A site made of strands and loops poses a mixed chemical problem: a binder must cover nonpolar side chains while finding partners for the polar groups it takes out of water. Here that surface belongs to a DUF1579 domain-containing protein from Nocardioides, and the binder is an antibody Fv.

Target sequence: MVDLTALPPGLYRGTVSGEESGDCQCRIEVRRLTEHALSLDYEAVGLDGLQHVEHTIVTSSALHVTAGEFPDVVTFRMSATGQYVADGAPFPMEIHAGWDGGSLTWAWHWAVPGEDLREKSRATTRPVR

Starting design: VH: QVQLQESGPGLVKPSETLSLTCTVSGFSVGSSFDHWVRQAPGKGLEWLGVIFPDGSTRYNTPFTSRLTISVDTSKNQFSLKLSSVTAADTAVYYCARIDKYILGHWGQGTLVTVSS VL: EIVLTQSPDFQSVTPKEKVTITCRASQSISTYLHWYQQKPDQSPKLLIKHASTLVSGIPSRFSGSGSGTDFTLTINSLEAEDAATYYCQQDYSETLTFGQGTKLEIK

Folding the sequences together gives this model.
């Protein structure tokens, strides 16, 4: 998977779509923390205001995520099958992230017990000048 | 419908380089995660490594110094090179590809024998 | 490295019997455990994904269970065509590993 530590710092804007939330506007702020780490601060805003917030420390090997659903930091590590897999989560959770030089995608995949892992939300964003 | 087919020499001399090619049809080789797995006669499956869509690789630890996986998008192929082979490298070699994040597409396998 | 240990290595079975194969991981892998069937001279075929999800087209006599470190593949009412070697495989970690395999033969 693409090394996300190469993301240009700045504000990214776009939309989120997903099966469990209506379409929302998405804001992602990327800040360089060290030569080895970025912060990625994610907000989804819908008709009723702020719907979801995540804060992530991005390194070359892992995503360290905090969000309202988690009482602690959850670390996601890149597997050999190409997804960031949650370490120690009570059910399968993955983040599928991509940067193609112009568009940043950030997608959550998780599974209800007894069902396949599938995409639950996808943010597609672009840098704001 | 994805299809994978291994090709290459069935016999390789000790100390030489084992070289195999997997030809992919149904999808572009650069659009997924492409793996090599081998199986020594009468033994279990052993994962060798993967090449990611961005061209980066990850190898199983015993093979990091000898293994190279590469892609040729113009021929829709990915390849395996394993240097300094011994008889222990005799195996059926499979190329395999991710289907919904799991190894769901496998080639038929090709036997490579390492012998003088 | 995550080691997967299957039990038994080999089992001779009678048609119509229930067969249970276990896979134990050296550390928790959540439900990132998949089961494959390999018949002689064939490539592996995926049966069960994510510990318990049956792949489309696989007979319902196959089922899987478990999470964490202990996983089970069950064949309810064995058919003669189920004679094969079965492998568990994990993709929780940065590398893929397979169990050593369980060979089932018909008595």
């Amino acid at each position: 998977m693409v090394d996300l530590t190469a993301l240009p710092p700045g504000l990214y804007r776009g939309t989120v779509s997903g099966e469990e939330s209506g379409d929302c506007q998405c804001r992602i702020e990327v800040r360089r923390l060290t030569e080895h780490a970025l912060s990625l601060d994610y907000e989804a805003v819908g008709l009723d205001g702020l719907q979801h917030v995540e804060h992530t420390i991005v390194t070359s090997s892992a995503l360290h995520v905090t969000a309202g659903e988690f009482p602690d930091v959850v670390t996601f590590r890149m597997s050999a099958t190409g997804q960031y897999v949650a370490d120690g989560a009570p059910f399968p959770m993955e983040i599928h992230a991509g940067w193609d030089g112009g568009s940043l995608t950030w997608a959550w995949h998780w599974a209800v017990p007894g069902e396949d892992l599938r995409e639950k939300s996808r943010a597609t964003t672009r840098p704001v000048r | 419908q994805v299809q994978l087919q291994e090709s290459g020499p069935g016999l390789v001399k000790p100390s030489e380089t084992l070289s195999l090619t997997c030809t992919v049809s149904g999808f572009s080789v650069g659009s997924s995660f492409d793996h090599w797995v081998r199986q020594a006669p009468g033994k279990g499956l052993e994962w060798l490594g993967v090449i990611f869509p961005d061209g980066s690789t990850r190898y199983n630890t015993p093979f990091t110094s000898r293994l190279t996986i590469s892609v040729d998008t113009s021929k829709n192929q990915f390849s395996l090179k394993l240097s300094s082979v011994t008889a222990a490298d005799t195996a059926v070699y499979y190329c395999a590809r991710i289907d919904k994040y799991i190894l769901g597409h496998w080639g038929q396998g090709t036997l490579v024998t390492v012998s003088s | 490295e995550i080691v997967l240990t299957q039990s038994p290595d080999f089992q001779s079975v009678t048609p119509k019997e229930k067969v249970t194969i276990t896979c134990r991981a050296s550390q928790s892998i959540s439900t990132y455990l998949h089961w494959y069937q390999q018949k002689p001279d064939q490539s592996p075929k995926l049966l069960i994904k994510h510990a318990s999800t049956l792949v489309s087209g696989i007979p319902s006599r196959f089922s899987g269970s478990g999470s964490g470190t202990d996983f089970t593949l069950t064949i309810n009412s064995l058919e003669a065509e189920d004679a094969a070697t079965y492998y568990c495989q994990q993709d929780y970690s940065e590398t893929l590993t397979f169990g050593q395999g369980t060979k089932l033969e018909i008595k």

However plausible they look, the structures and binding effects described here are all computed, not measured. Numbering is sequential along each chain, with no antibody scheme, and binder residues are marked VH or VL.

At the start, VH F33, H35, W47 and I98 gather around target A80, T81 and G82, while VH F52 and R58 meet target M78. VH Y101 lies against target Q83 and H96, VL D91 hydrogen-bonds to target T81, and VL Y32 and Y92 share target V85. Each variant is compared with the baseline, the best design so far.

VH R58Y, in CDR-H2, is predicted to be strongly deleterious. The arginine hydrogen-bonds to the backbone of target M78, and the variant cannot be placed reliably on the target. A rigid ring may be unable to reproduce the reach of arginine's flexible, charged donor.

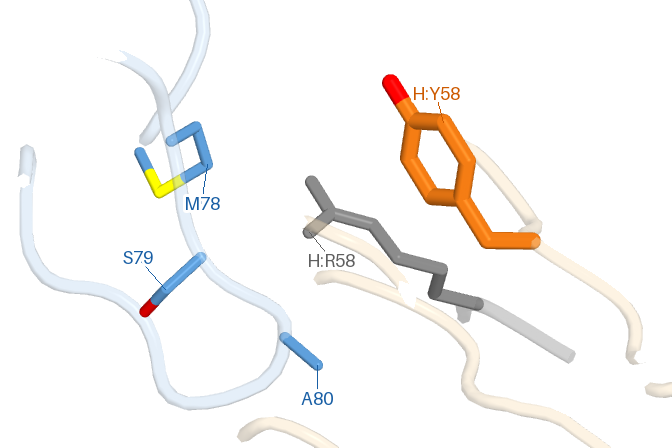
VH R58Y beside target M78, S79 and A80, with the old side chain gray, the new one orange and the target blue. Throughout, dashed lines are the polar contacts of just the one model drawn; some don't hold up in repeat predictions, and the text doesn't count them.

VH F33I + VL Y92E is predicted to be neutral, so the baseline stays. In CDR-H1, isoleucine only grazes target T81 and G82, which phenylalanine covers. In CDR-L3, glutamate gives up tyrosine's hydrogen bonds to target D87 and G88. New packing of VH F52 against target A80 may compensate, but the contacts do not fully explain the tolerance.

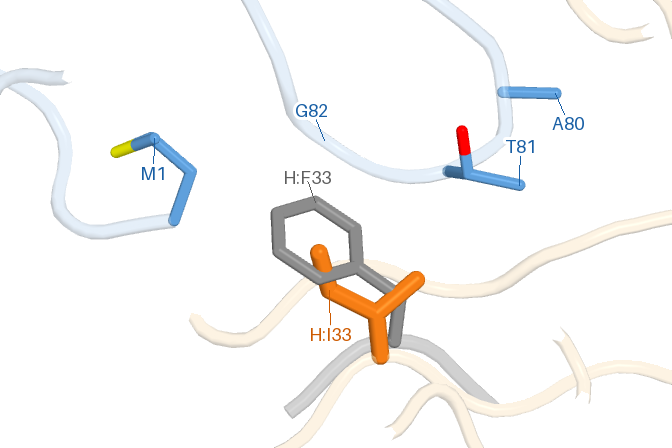
VH F33I near target M1, A80, T81 and G82, with the old binder laid onto the new pose.

For VL S30A + Y92F, the prediction is deleterious. The CDR-L1 serine merely brushes target A89, F91 and P92, whereas the tyrosine hydrogen-bonds to that loop. Both swaps remove a hydroxyl. Tyrosine's seems the likelier loss to matter, though no dependable structure of the variant shows this.

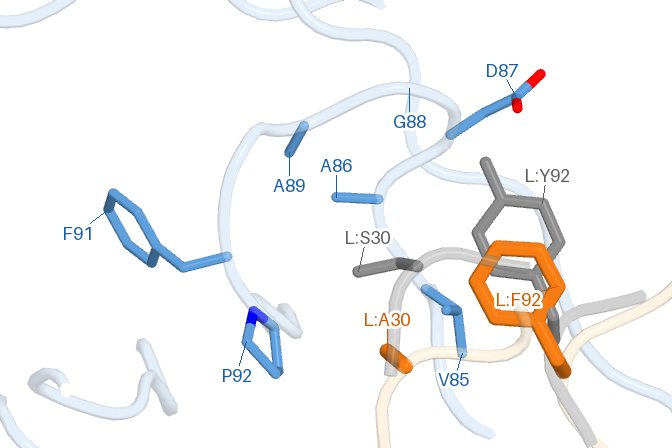
VL Y92F and S30A along the target stretch from V85 to P92.

VL D91N, in CDR-L3, is predicted to be beneficial and enters the baseline. Asparagine keeps the hydrogen bond to target T81, and VL L96 now packs against target A80 and T81, although VH Y101 loses its bond to target H96. A neutral amide probably costs less to withdraw from water than a carboxylate does.

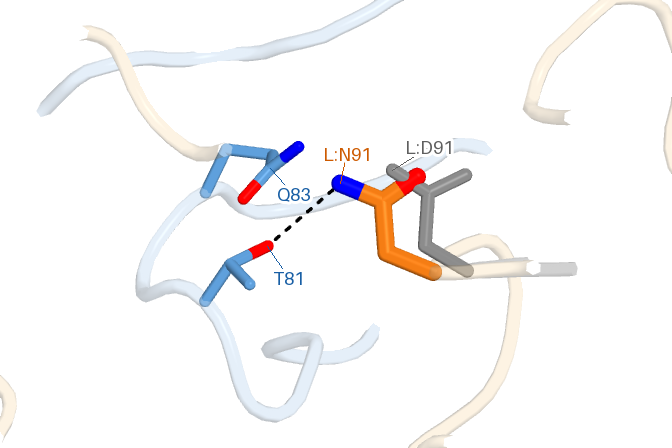
VL D91N beside target T81 and Q83.

VH R58V + VL T95M comes out strongly deleterious in the prediction, with no trustworthy pose. Valine's side chain cannot replace the arginine's bond to the target M78 backbone. Methionine also adds bulk where the CDR-L3 threonine skims target A80, so either swap could contribute.

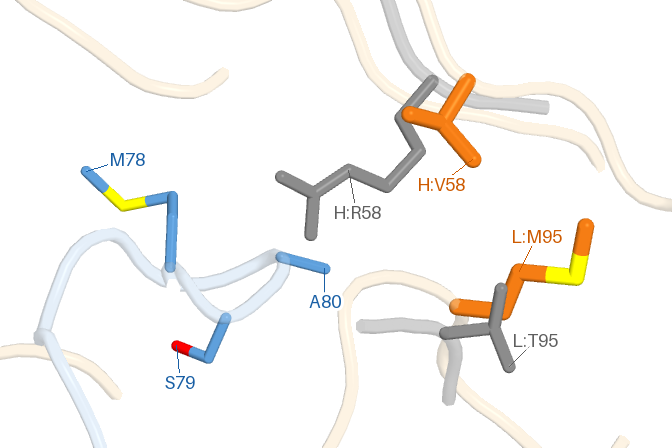
VH R58V and VL T95M near target M78, S79 and A80.

A deleterious effect is predicted for VL Y92I + L96V, both in CDR-L3. Isoleucine still touches target V85 but loses the bonds to the backbone of target A86 and G88, and the shorter valine hardly reaches target A80 and T81. VH H35 also leaves target A80. New contacts from VH K100 apparently fail to make up the difference.

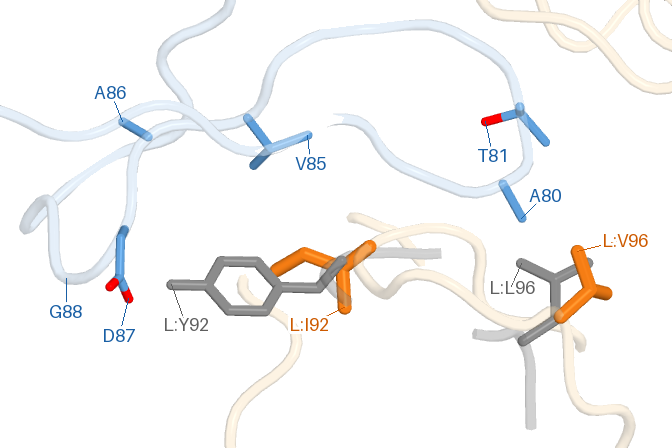
VL Y92I and L96V with target A80, T81 and V85 through G88.

VH R58E + Y101F is predicted to be severely deleterious and yields no reliable complex. Glutamate reverses the charge facing target M78 and cannot donate to a backbone carbonyl. In CDR-H3, phenylalanine could in principle keep the tyrosine's backbone bond to target T81 and much of its packing, so suspicion falls mainly on the glutamate.

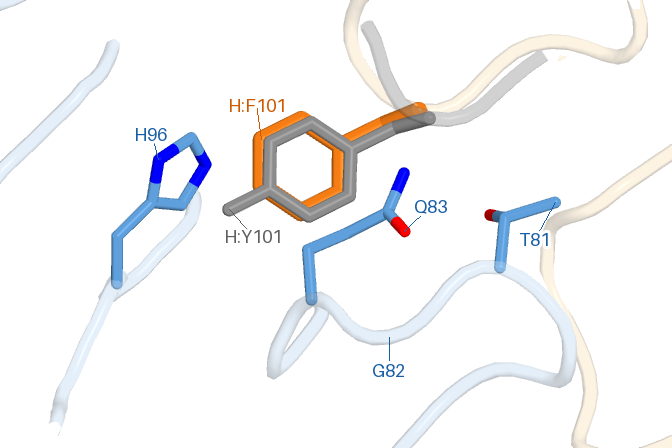
VH Y101F beside target T81, G82, Q83 and H96.

With VH F52V + I98Y, the predicted effect is strongly deleterious, and the binder's placement is uncertain. The first swap removes a CDR-H2 ring from target M78, and the second puts a ring where a CDR-H3 isoleucine fits against target T81. A gap, crowding or both could be responsible.

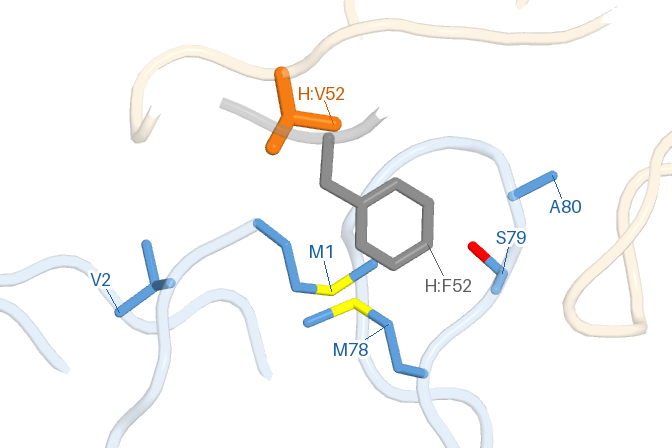
VH F52V near target V2, M78 and A80.

VH Y101K + VL S52D is neutral by prediction and is not kept. Lysine preserves the backbone bond to target T81, bonds to the target G82 backbone and lies along target Q83 and H96, so a ring seems dispensable here. The new CDR-L2 aspartate sits near target D116, where repulsion might cancel a gain.

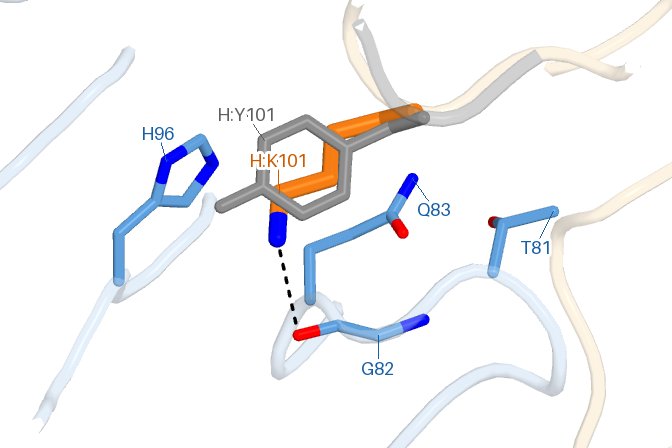
VH Y101K with target T81, G82, Q83 and H96.

VH I102L + VL V55L is predicted to be beneficial, and both swaps carry forward. Neither position, in CDR-H3 and CDR-L2 respectively, steadily touches the target before or after. However, VH K100 takes over the backbone bond to target T81 from VH Y101 and settles against target Q83 and H96, while VH H35 loses its bond to target A80. Any benefit is presumably indirect, perhaps through the shape of CDR-H3.

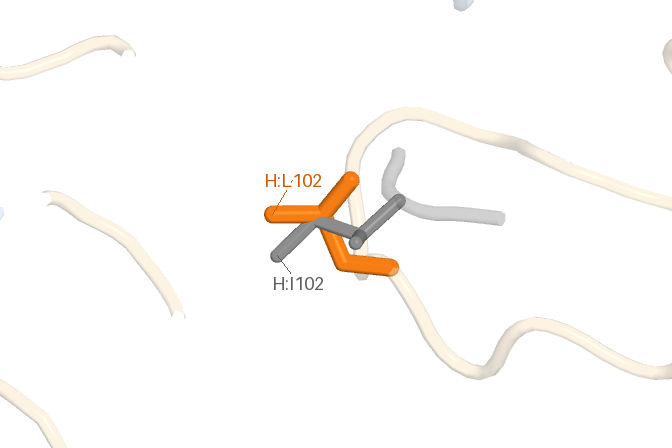
VH I102L, with no target residue close enough to be drawn.

The prediction for VH I98V is neutral, leaving isoleucine in the baseline. Valine is a carbon smaller but still rests against target T81. The backbone bond to that threonine passes back from VH K100 to VH Y101, suggesting that these loop arrangements are comparable.

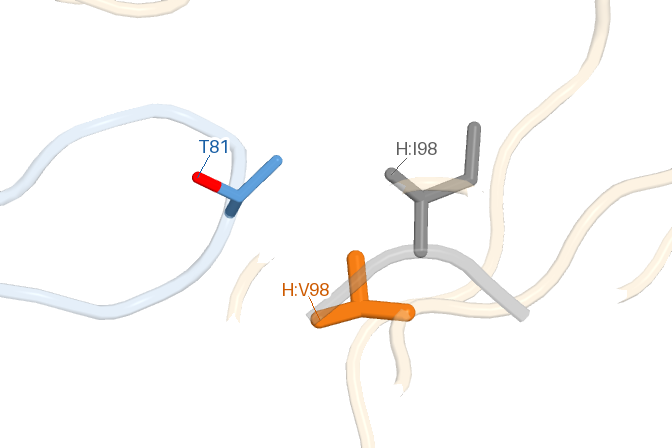
VH I98V beside target T81.

VH F33H + VL N91D is predicted to be strongly deleterious. Histidine keeps phenylalanine's contact with target G82 but not with target V2 or T81, and VH F52 comes away from target M78 and A80. Aspartate still bonds to target T81, yet restores a charge whose removal was favorable on its own. Both swaps may cost something.

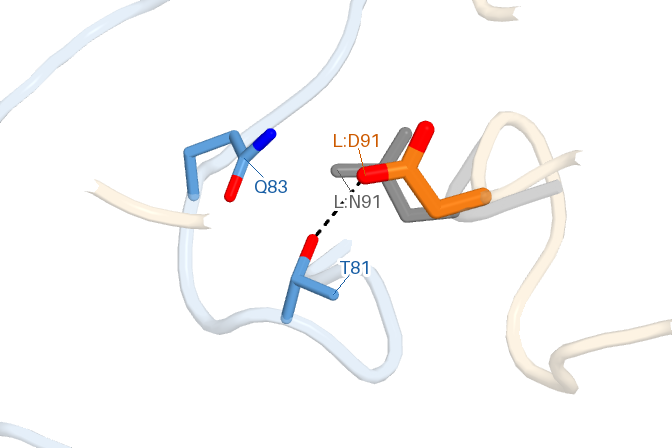
VL N91D beside target T81 and Q83.

For VH R58Q + VL E94D, the computed effect is strongly deleterious, and no convincing pose emerges. The CDR-L3 glutamate only skirts target R77 through A80, while the arginine both bonds to and lies against target M78. Glutamine can donate a hydrogen bond, so length or positive charge may matter too.

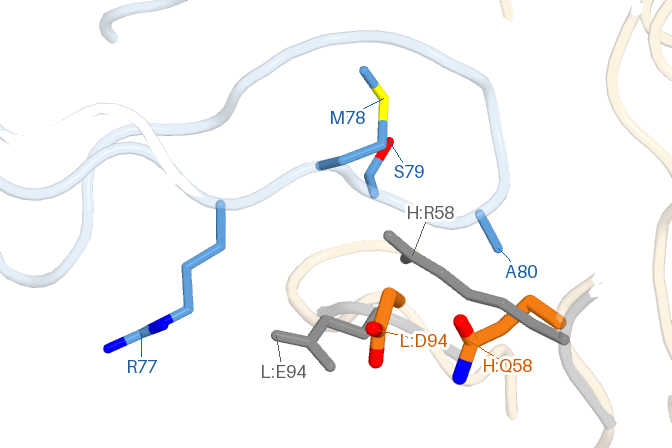
VL E94D and VH R58Q near target R77 through A80, with the variant laid onto the earlier design's pose.

VH F52L + VL T95A is predicted to be deleterious. Leucine retains target V2 but loses the ring's contacts with target M78 and A80, and VH K100 also loses contacts. Alanine, like threonine, scarcely meets target A80. The missing ring is the likelier cause, though it is not tested alone.

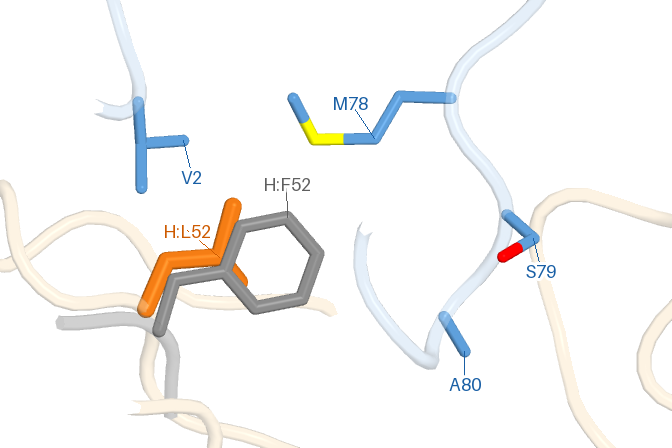
VH F52L with target V2, M78, S79 and A80.

A strongly deleterious result is predicted for VH R58Y + I98T. Threonine still sits against target T81, but tyrosine makes no lasting contact in place of arginine's hold on target M78. Since VH R58Y alone also fares very poorly, it could account for this result.

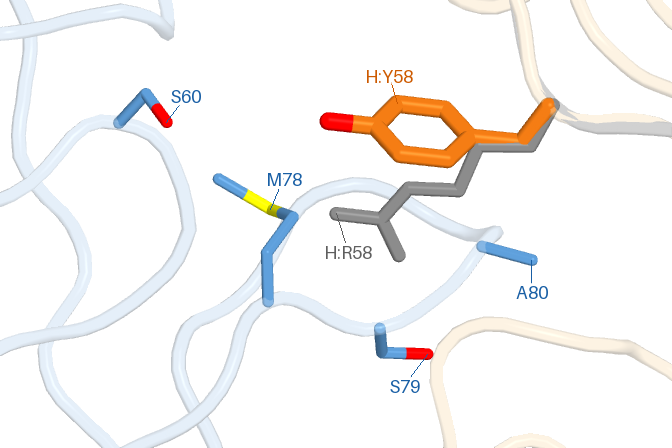
VH R58Y near target S60, M78, S79 and A80.

VL T31S + S93G is predicted to be beneficial and becomes the baseline. In CDR-L1, serine packs against target P92, which threonine only brushes, and VL H50 gains a hydrogen bond to target D116. In CDR-L3, glycine loses the old serine's backbone bond to target A80. Its flexibility may let VL settle better, but neither swap can be credited separately.

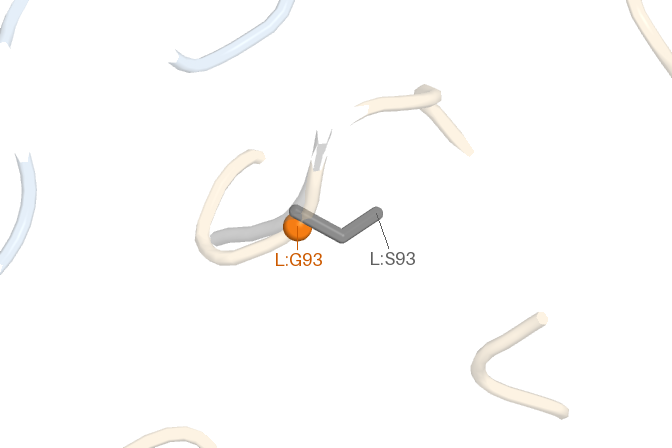
VL S93G, with no target residue near enough to be drawn.

This last variant is the best overall and is predicted to be far better than the start. It carries VH I102L and VL T31S + V55L + D91N + S93G.

Final design: VH: QVQLQESGPGLVKPSETLSLTCTVSGFSVGSSFDHWVRQAPGKGLEWLGVIFPDGSTRYNTPFTSRLTISVDTSKNQFSLKLSSVTAADTAVYYCARIDKYLLGHWGQGTLVTVSS VL: EIVLTQSPDFQSVTPKEKVTITCRASQSISSYLHWYQQKPDQSPKLLIKHASTLLSGIPSRFSGSGSGTDFTLTINSLEAEDAATYYCQQNYGETLTFGQGTKLEIK

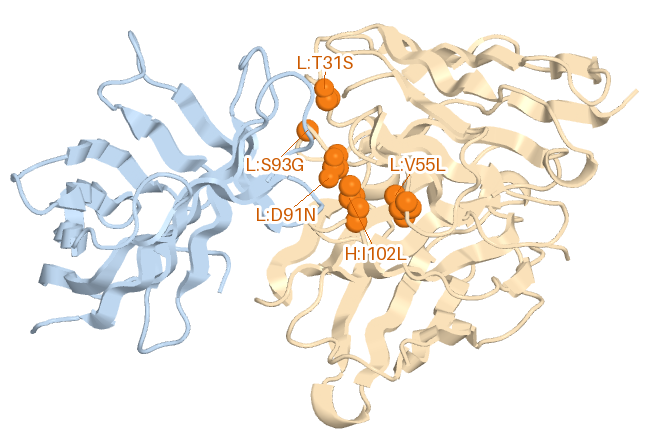
The final complex, with the target pale blue, the binder pale orange and side chains that differ from the start as orange spheres.

The predictions favor a binder that holds target M78 and encloses the neighboring A80 and T81 loop. At target M78, that means the long, positive donor of VH R58, since every variant replacing it fares far worse, and probably the ring of VH F52. Around target T81, it means a neutral amide at VL 91 and a modest aliphatic side chain, isoleucine or valine, at VH 98. VH F33, VH H35 and VL L96 line the same loop, and the CDR-H3 backbone bonds to it.

Farther out, the favored design sets VL Y32 and Y92 against target V85, where they can also hydrogen-bond nearby, although one variant tolerates glutamate at VL 92. VL H50 and T53 supply polar partners for target D116. Small residues at VL 31 and 93 are favored as a pair, as are leucines at VH 102 and VL 55. The predictions argue against replacing VH R58 or putting aspartate at VL 91 and, less certainly because the swaps come in pairs, against shrinking VH F52 or VL L96 or placing a bulky ring at VH 98.